Q: What surface does the binder cover on this EF hand family protein from Histomonas meleagridis?

A: The binder, a nanobody, covers several helices and adjoining loops, where greasy side chains lie beside charged ones. All structures and effects described here are computed, not measured.

Q: These are the sequences, each numbered sequentially rather than by an antibody scheme.

Target: MGNSESNSNSESVLDGNINPEYLKKLHEQGIKFTSQEIIHLVNKYRELAGTEDLGGDGRIDEEEFITKMKIPNEKIGKIMYKMLDSDGNGTLDFNEFITGLNNFLPEAPIEEKAHLCFRAYDSDGSGTISKEEIRSMVEISLENNQLMSMDDEHLDKLIADVFEEYDKDGTGELTEDEFLELMKKAPNVLDIFEIDVAALISES

Starting binder: EVQLVESGGGVVQPGGSLRLSCVASRINFVLFDMAWYRQTPGNQRDWLATISLVGRTKYADSVKGRFTVSRDNAKNTVYLQMNSLRPEDTALYYCRDDVYGYWGQGTLVTVSS

Here is the predicted structure of the unmutated complex.
Amino acid sequence: MGNSESNSNSESVLDGNINPEYLKKLHEQGIKFTSQEIIHLVNKYRELAGTEDLGGDGRIDEEEFITKMKIPNEKIGKIMYKMLDSDGNGTLDFNEFITGLNNFLPEAPIEEKAHLCFRAYDSDGSGTISKEEIRSMVEISLENNQLMSMDDEHLDKLIADVFEEYDKDGTGELTEDEFLELMKKAPNVLDIFEIDVAALISES
Amino acid sequence: EVQLVESGGGVVQPGGSLRLSCVASRINFVLFDMAWYRQTPGNQRDWLATISLVGRTKYADSVKGRFTVSRDNAKNTVYLQMNSLRPEDTALYYCRDDVYGYWGQGTLVTVSS
């Protein structure tokens, strides 16, 4: 599927009207946004990337992303930015942008969320996530999703139990497959990586 | 706040079986350690079993081999399978969140001949 072609993206959106063929391509790729949502996201991309050119790679600044996407927790926003910016160079065309945002919808499959989250945390390409990184992820999820925080003693016990179960060779790190298995057992941990599409669209 | 609701209690003959359920709601849920307790009139609640988020279990000696705790995290539900029930198992059964200390309202199990 050659959906990364810059020329298609440039020709597909004109003054708030979307080329029907481009919409069809996006929906065939599994994009869940409606046509009206896509139009508003075009405007958001132009704002973030500082360009009218949808087919060229725009540089999206991490702090601008967090602010303009209305992500209230900066730590969460930094991880979402890494999940979005798959090649790590801070540049995205619109197709990459909307494809990445699709994974922050509530209906996104847990396998895809876990994969992107794993890659965002495995920044050095080691193929593993450390105990400290898992602990941080769980801690942030608890802070965001509950009325009260878990104290360090309970969190340490939880992390110890997780690693005793999933870290087969005792290295203190999980492989991507082990991480996915854990996320399937604790599916709400990844809910922190969601956007409020209605809020984004109402502001633009 | 967590809200826990037990169900599945009832009347059963000695040697019979029951399966209790505990559904957690009103949480952005990561239920960590969940536990089952029981209480007879005039007594303290007795711990029976604990299950961690990852499914690791512990049991009180009085129920080991007869009771099995399990969980379905996608449904926010913890189960207690009770086999080989005895008259002394008659009690009000509670689930509890061992991290935050929330209790359910309980479900009554009566074992009578």

Is binding predicted to improve with Phe29Met in CDR1?

A: No, it worsens. Phe29 hydrogen-bonds to target Asn188 through its backbone, which methionine shares, so that contact doesn't explain the loss. The candidate has no reliable pose, and the start remains the incumbent.

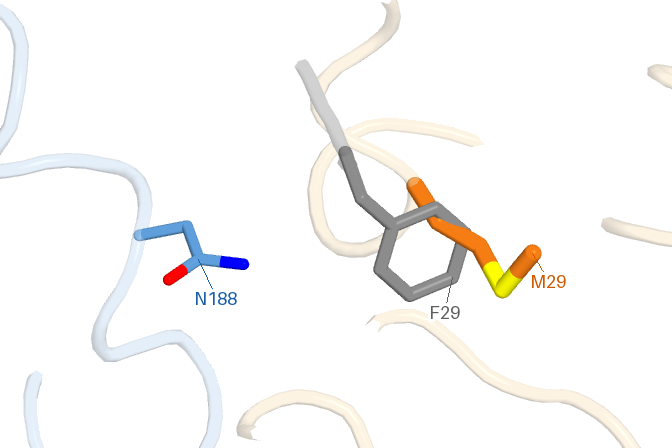
Phe29Met near target Asn188, with the old side chain gray, the new orange and target residues blue. Here and below, any dashes link polar atoms that lie close in one sampled model; the text follows the consensus of the predictions, so the two can differ.

Q: Do Phe29Thr and Phe32Met, both in CDR1, push predicted affinity up or down?

A: Down, so both are dropped. Phe32 rests against target Leu142 and Met150. Losing its ring may loosen that greasy contact, but the pose is uncertain and either replacement could be responsible.

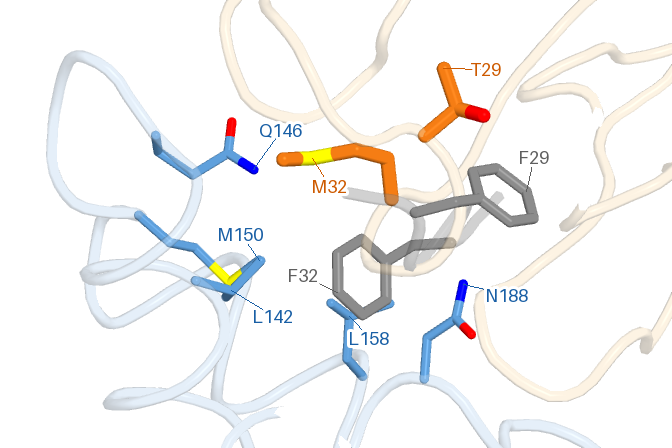
Phe29Thr and Phe32Met near target Leu142, Met150 and Asn188.

Q: True or false: Leu31Trp in CDR1 costs predicted binding.

A: False; it gains binding and becomes the incumbent. Leu31 has no consistent contact, whereas tryptophan reaches target Val138, Leu142, Leu158 and Val189 and hydrogen-bonds to Ser141. Its large ring probably fills a hydrophobic hollow, outweighing the contacts lost by binder Leu53.

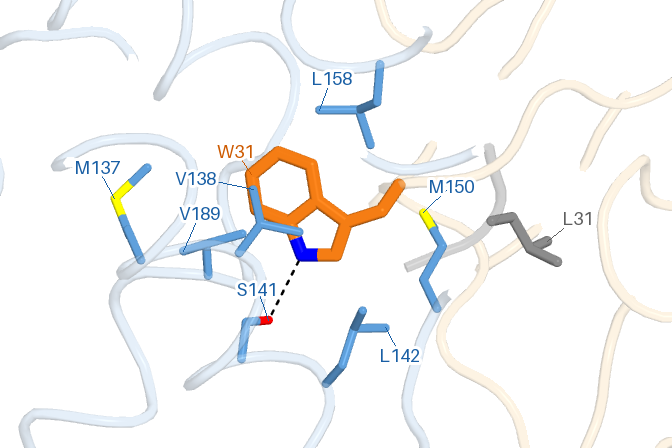
Leu31Trp among target Val138, Ser141, Leu142, Leu158 and Val189, with the old binder laid onto the new pose.

Q: Is binding expected to improve with Val30Ala in CDR1 and Val54Ile in CDR2?

A: No, it worsens, and the incumbent stays. Val30 touches target Ala186, while Val54 sits against Val162, Glu165 and Tyr166. Shrinking one could leave a gap and enlarging the other could crowd, but no dependable pose settles it.

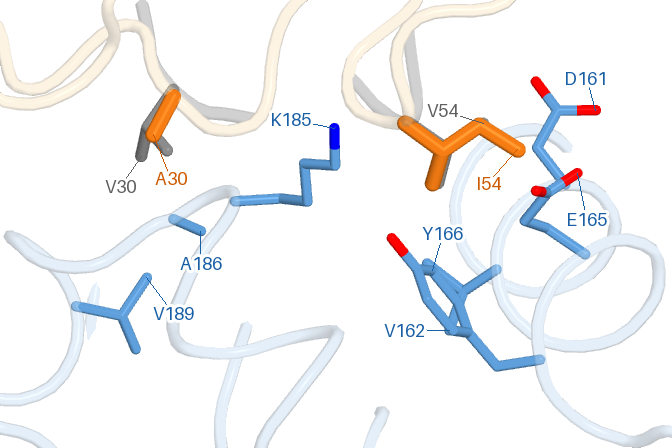
Val30Ala and Val54Ile near target Val162, Glu165, Tyr166 and Ala186.

Q: Which way do Arg56Phe in CDR2 and Val99Ser in CDR3 move predicted affinity?

A: Far down; neither is kept. Arg56 forms salt bridges with target Glu164 and Glu165, and Val99 contacts Met150 and His154. The pair removes a complementary charge and a greasy contact together, and the candidate cannot be placed confidently.

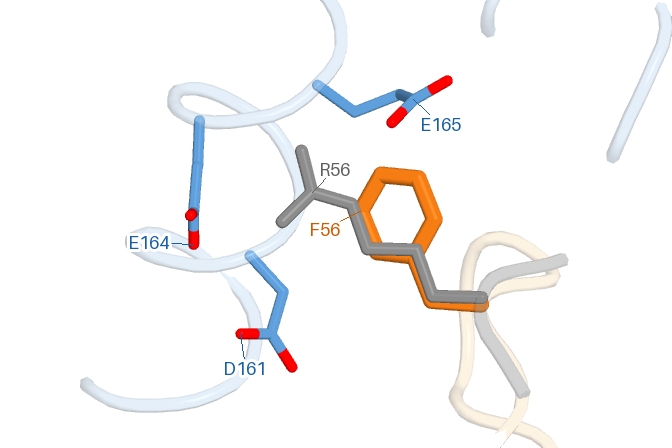
Arg56Phe near target Asp161, Glu164 and Glu165, with the candidate laid onto the earlier pose.

Q: True or false: Phe32Pro in CDR1 with Tyr100Trp in CDR3 weakens modelled binding.

A: False; it gains greatly, giving a new incumbent. Trp100 keeps tyrosine's contacts with target Met148 and the Ser149 backbone, adding Leu142 and a hydrogen bond to the Met148 backbone. Pro32 gives up phenylalanine's contacts, while binder Asn28 gains hydrogen bonds. Tryptophan may take over covering target Leu142, but the credit belongs to the pair.

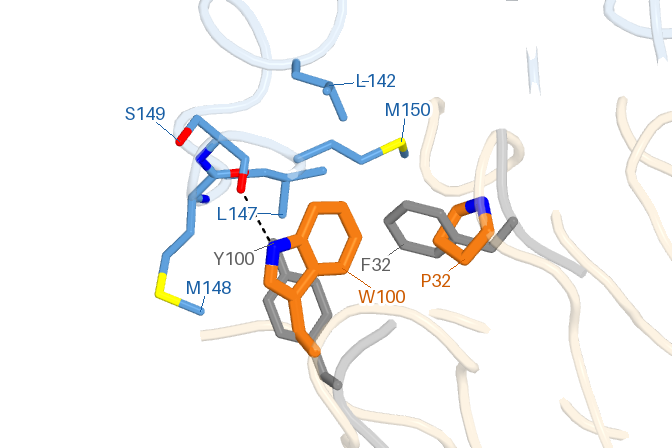
Phe32Pro and Tyr100Trp near target Leu142, Met148, Ser149 and Met150.

Q: Do Leu53Trp and Arg56Asp in CDR2 improve predicted binding?

A: No, it is far worse, and both are discarded. Leu53 lies against target Leu158, and Arg56 pairs with Glu164. Aspartate could be repelled by that acidic patch and tryptophan could be too bulky, though the pose is too uncertain to tell.

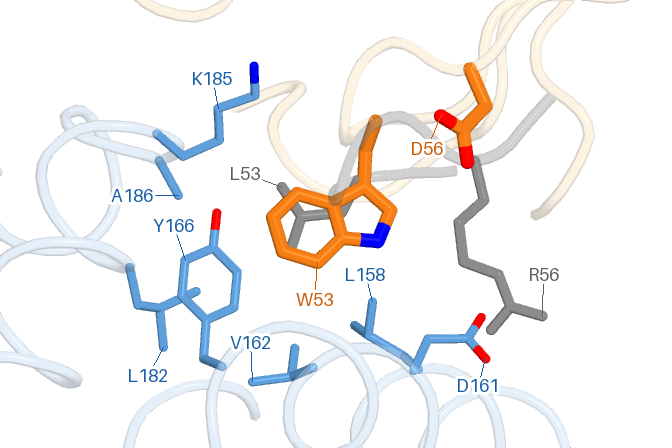
Leu53Trp and Arg56Asp near target Leu158, Asp161 and Val162.

Q: Up or down for computed affinity with Val99Leu and Trp100Ile in CDR3?

A: Sharply down, so the incumbent holds. Leu99 retains valine's partners, target Met150 and His154. Ile100 keeps Met148 but loses Leu142 and the hydrogen bonds to the target backbone. That suggests the missing ring matters, without clearing Leu99.

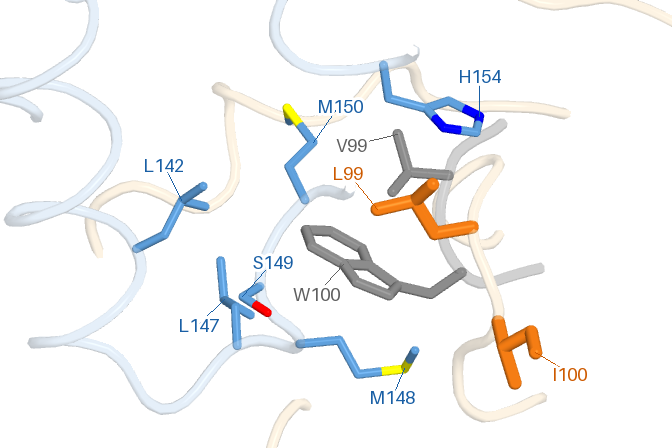
Val99Leu and Trp100Ile near target Leu142, Met148, Met150 and His154.

Q: True or false: Asn28Ile in CDR1 with Arg56Leu in CDR2 costs predicted binding.

A: False; binding is about the same, and the incumbent stays. Position 28 trades hydrogen bonds to the backbone of target Asn188 and Val189 for packing against Leu142 and Met148. Leu56 loses the Glu164 salt bridge and only grazes Asp161. Either that bridge is dispensable or the new packing compensates.

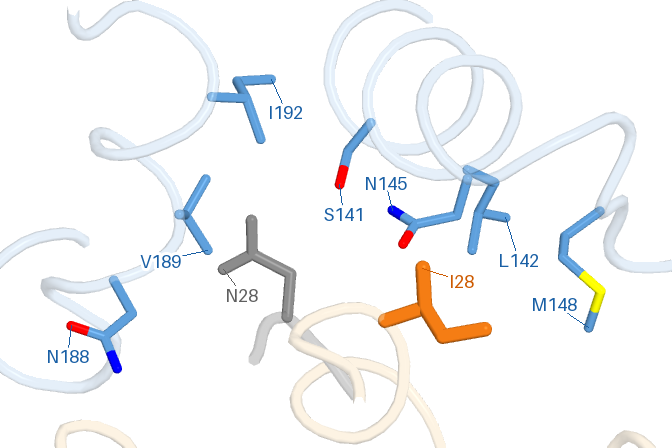
Asn28Ile near target Leu142, Met148, Asn188 and Val189.

Q: Is binding expected to improve with Leu53Phe in CDR2?

A: No, it is about the same, so leucine stays. Phenylalanine extends from target Leu158 to Val162, Leu182, Lys185 and Ala186, but binder residues 28, 29 and 31 each lose contact. The gains and losses may cancel.

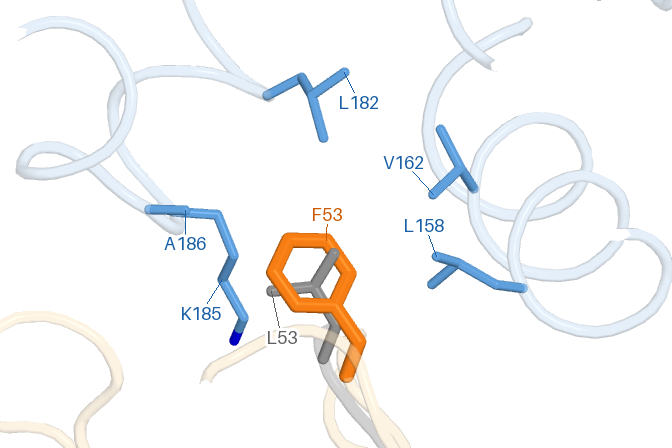
Leu53Phe among target Leu158, Val162, Leu182, Lys185 and Ala186.

Q: What is your view of Asn28Gly in CDR1 with Gly55Asp in CDR2: predicted affinity up or down?

A: Up, and this candidate becomes the incumbent. Gly28 exchanges asparagine's bonds to target Asn188 and Val189 for a backbone hydrogen bond to Asn145. Asp55 forms a salt bridge with target Lys185, which glycine only brushes. Loop flexibility and charge pairing could each contribute.

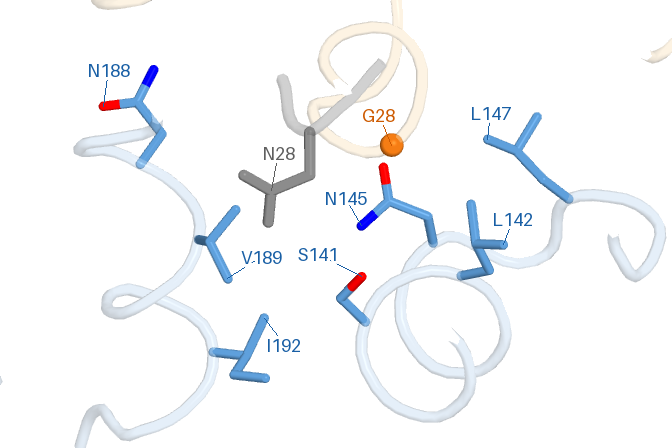
Asn28Gly near target Asn145, Asn188 and Val189.

Q: True or false: Trp31Leu in CDR1 with Trp100Leu in CDR3 sacrifices modelled binding.

A: True, and the loss is large, so both tryptophans stay. Leu31 has no lasting hold on the hollow around target Val138 and Leu158. Leu100 merely skims Leu147 and Met148, losing the hydrogen bonds to the target backbone. Leucine seems too small, and its side chain cannot hydrogen-bond.

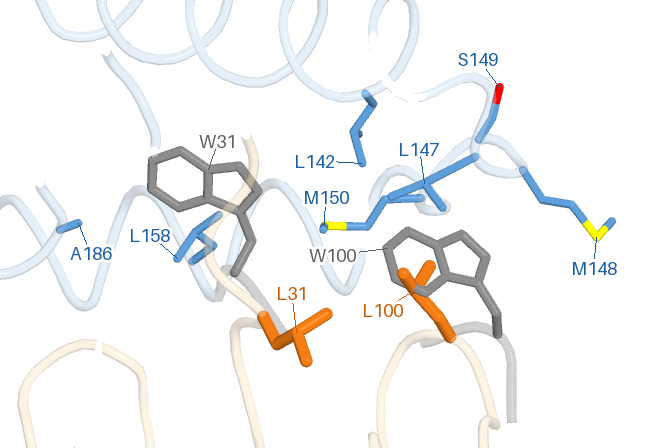
Trp31Leu and Trp100Leu near target Leu142, Leu147, Met148 and Leu158.

Q: Does predicted binding improve with Leu53Gln in CDR2 and Val99Leu in CDR3?

A: No, it is far worse, and neither is adopted. Leu53 contacts target Leu158 and Lys185, and Val99 contacts Met150 and His154. Polar glutamine may suit its greasy spot poorly, but there is no trustworthy pose, and Leu99 has now appeared in two weakened candidates.

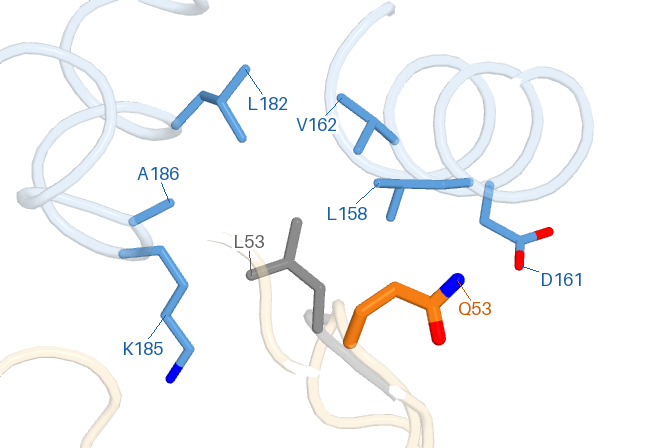
Leu53Gln near target Leu158, Val162 and Lys185.

Q: Does Phe29Val in CDR1 raise or lower expected affinity?

A: Neither, it seems, so the incumbent stands. Phenylalanine touches target Leu147; valine instead meets Asn188 and Val189, while binder Arg26 loses its contacts. CDR1 appears able to rearrange, so the ring is not essential in this design.

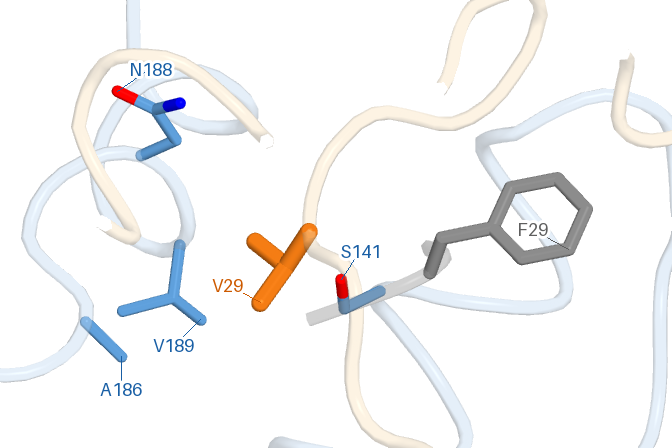
Phe29Val near target Asn188 and Val189, with the old binder laid onto the new pose.

Q: True or false: Asp33Glu in CDR1 with Asp55Trp in CDR2 costs predicted binding.

A: True, binding is lost, and both are set aside. Glu33, like aspartate, pairs with target Lys157 while lying near the like-charged Asp161. Trp55 gives up the Lys185 salt bridge, a plausible cause, although some CDR1 contacts also disappear.

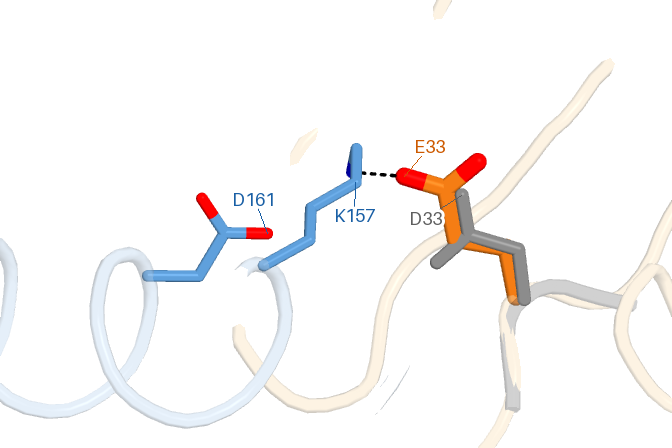
Asp33Glu near target Lys157 and Asp161.

Q: Which design is best overall?

A: The one carrying Asn28Gly, Leu31Trp, Phe32Pro, Gly55Asp and Tyr100Trp. It is predicted to bind far better than the start, with a confidently modelled interface.

Final binder: EVQLVESGGGVVQPGGSLRLSCVASRIGFVWPDMAWYRQTPGNQRDWLATISLVDRTKYADSVKGRFTVSRDNAKNTVYLQMNSLRPEDTALYYCRDDVWGYWGQGTLVTVSS

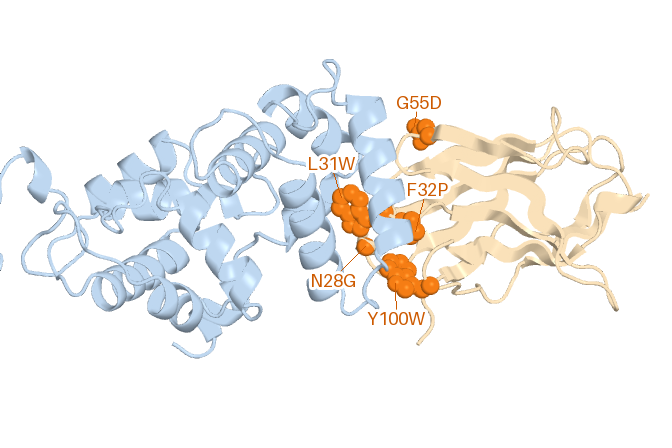
The final complex, with the target pale blue, the binder pale orange and side chains that differ from the start as orange spheres.

Q: What does this target want from a binder?

A: The predictions favor large aromatic side chains that can also hydrogen-bond. Binder Trp31, the only isolated gain, sits among target Val138, Leu142, Leu158 and Val189. Trp100, alongside Pro32, engages the target's Leu147–Ser149 loop.

Around these, they favor hydrophobic residues: leucine or phenylalanine at binder position 53, and valine at 30, 54 and 99. Gly28 lets the binder's backbone meet target Asn145. Charges complement the rim, with binder Asp33 facing Lys157, Asp55 facing Lys185, and Arg56 facing Asp161, Glu164 and Glu165, although that arginine may be replaceable.

They disfavor smaller aliphatic residues at 31 and 100. On evidence from paired replacements only, they also caution against glutamine or tryptophan at 53, tryptophan at 55, aspartate or phenylalanine at 56, and serine or leucine at 99. Extra contacts alone do not guarantee stronger predicted binding.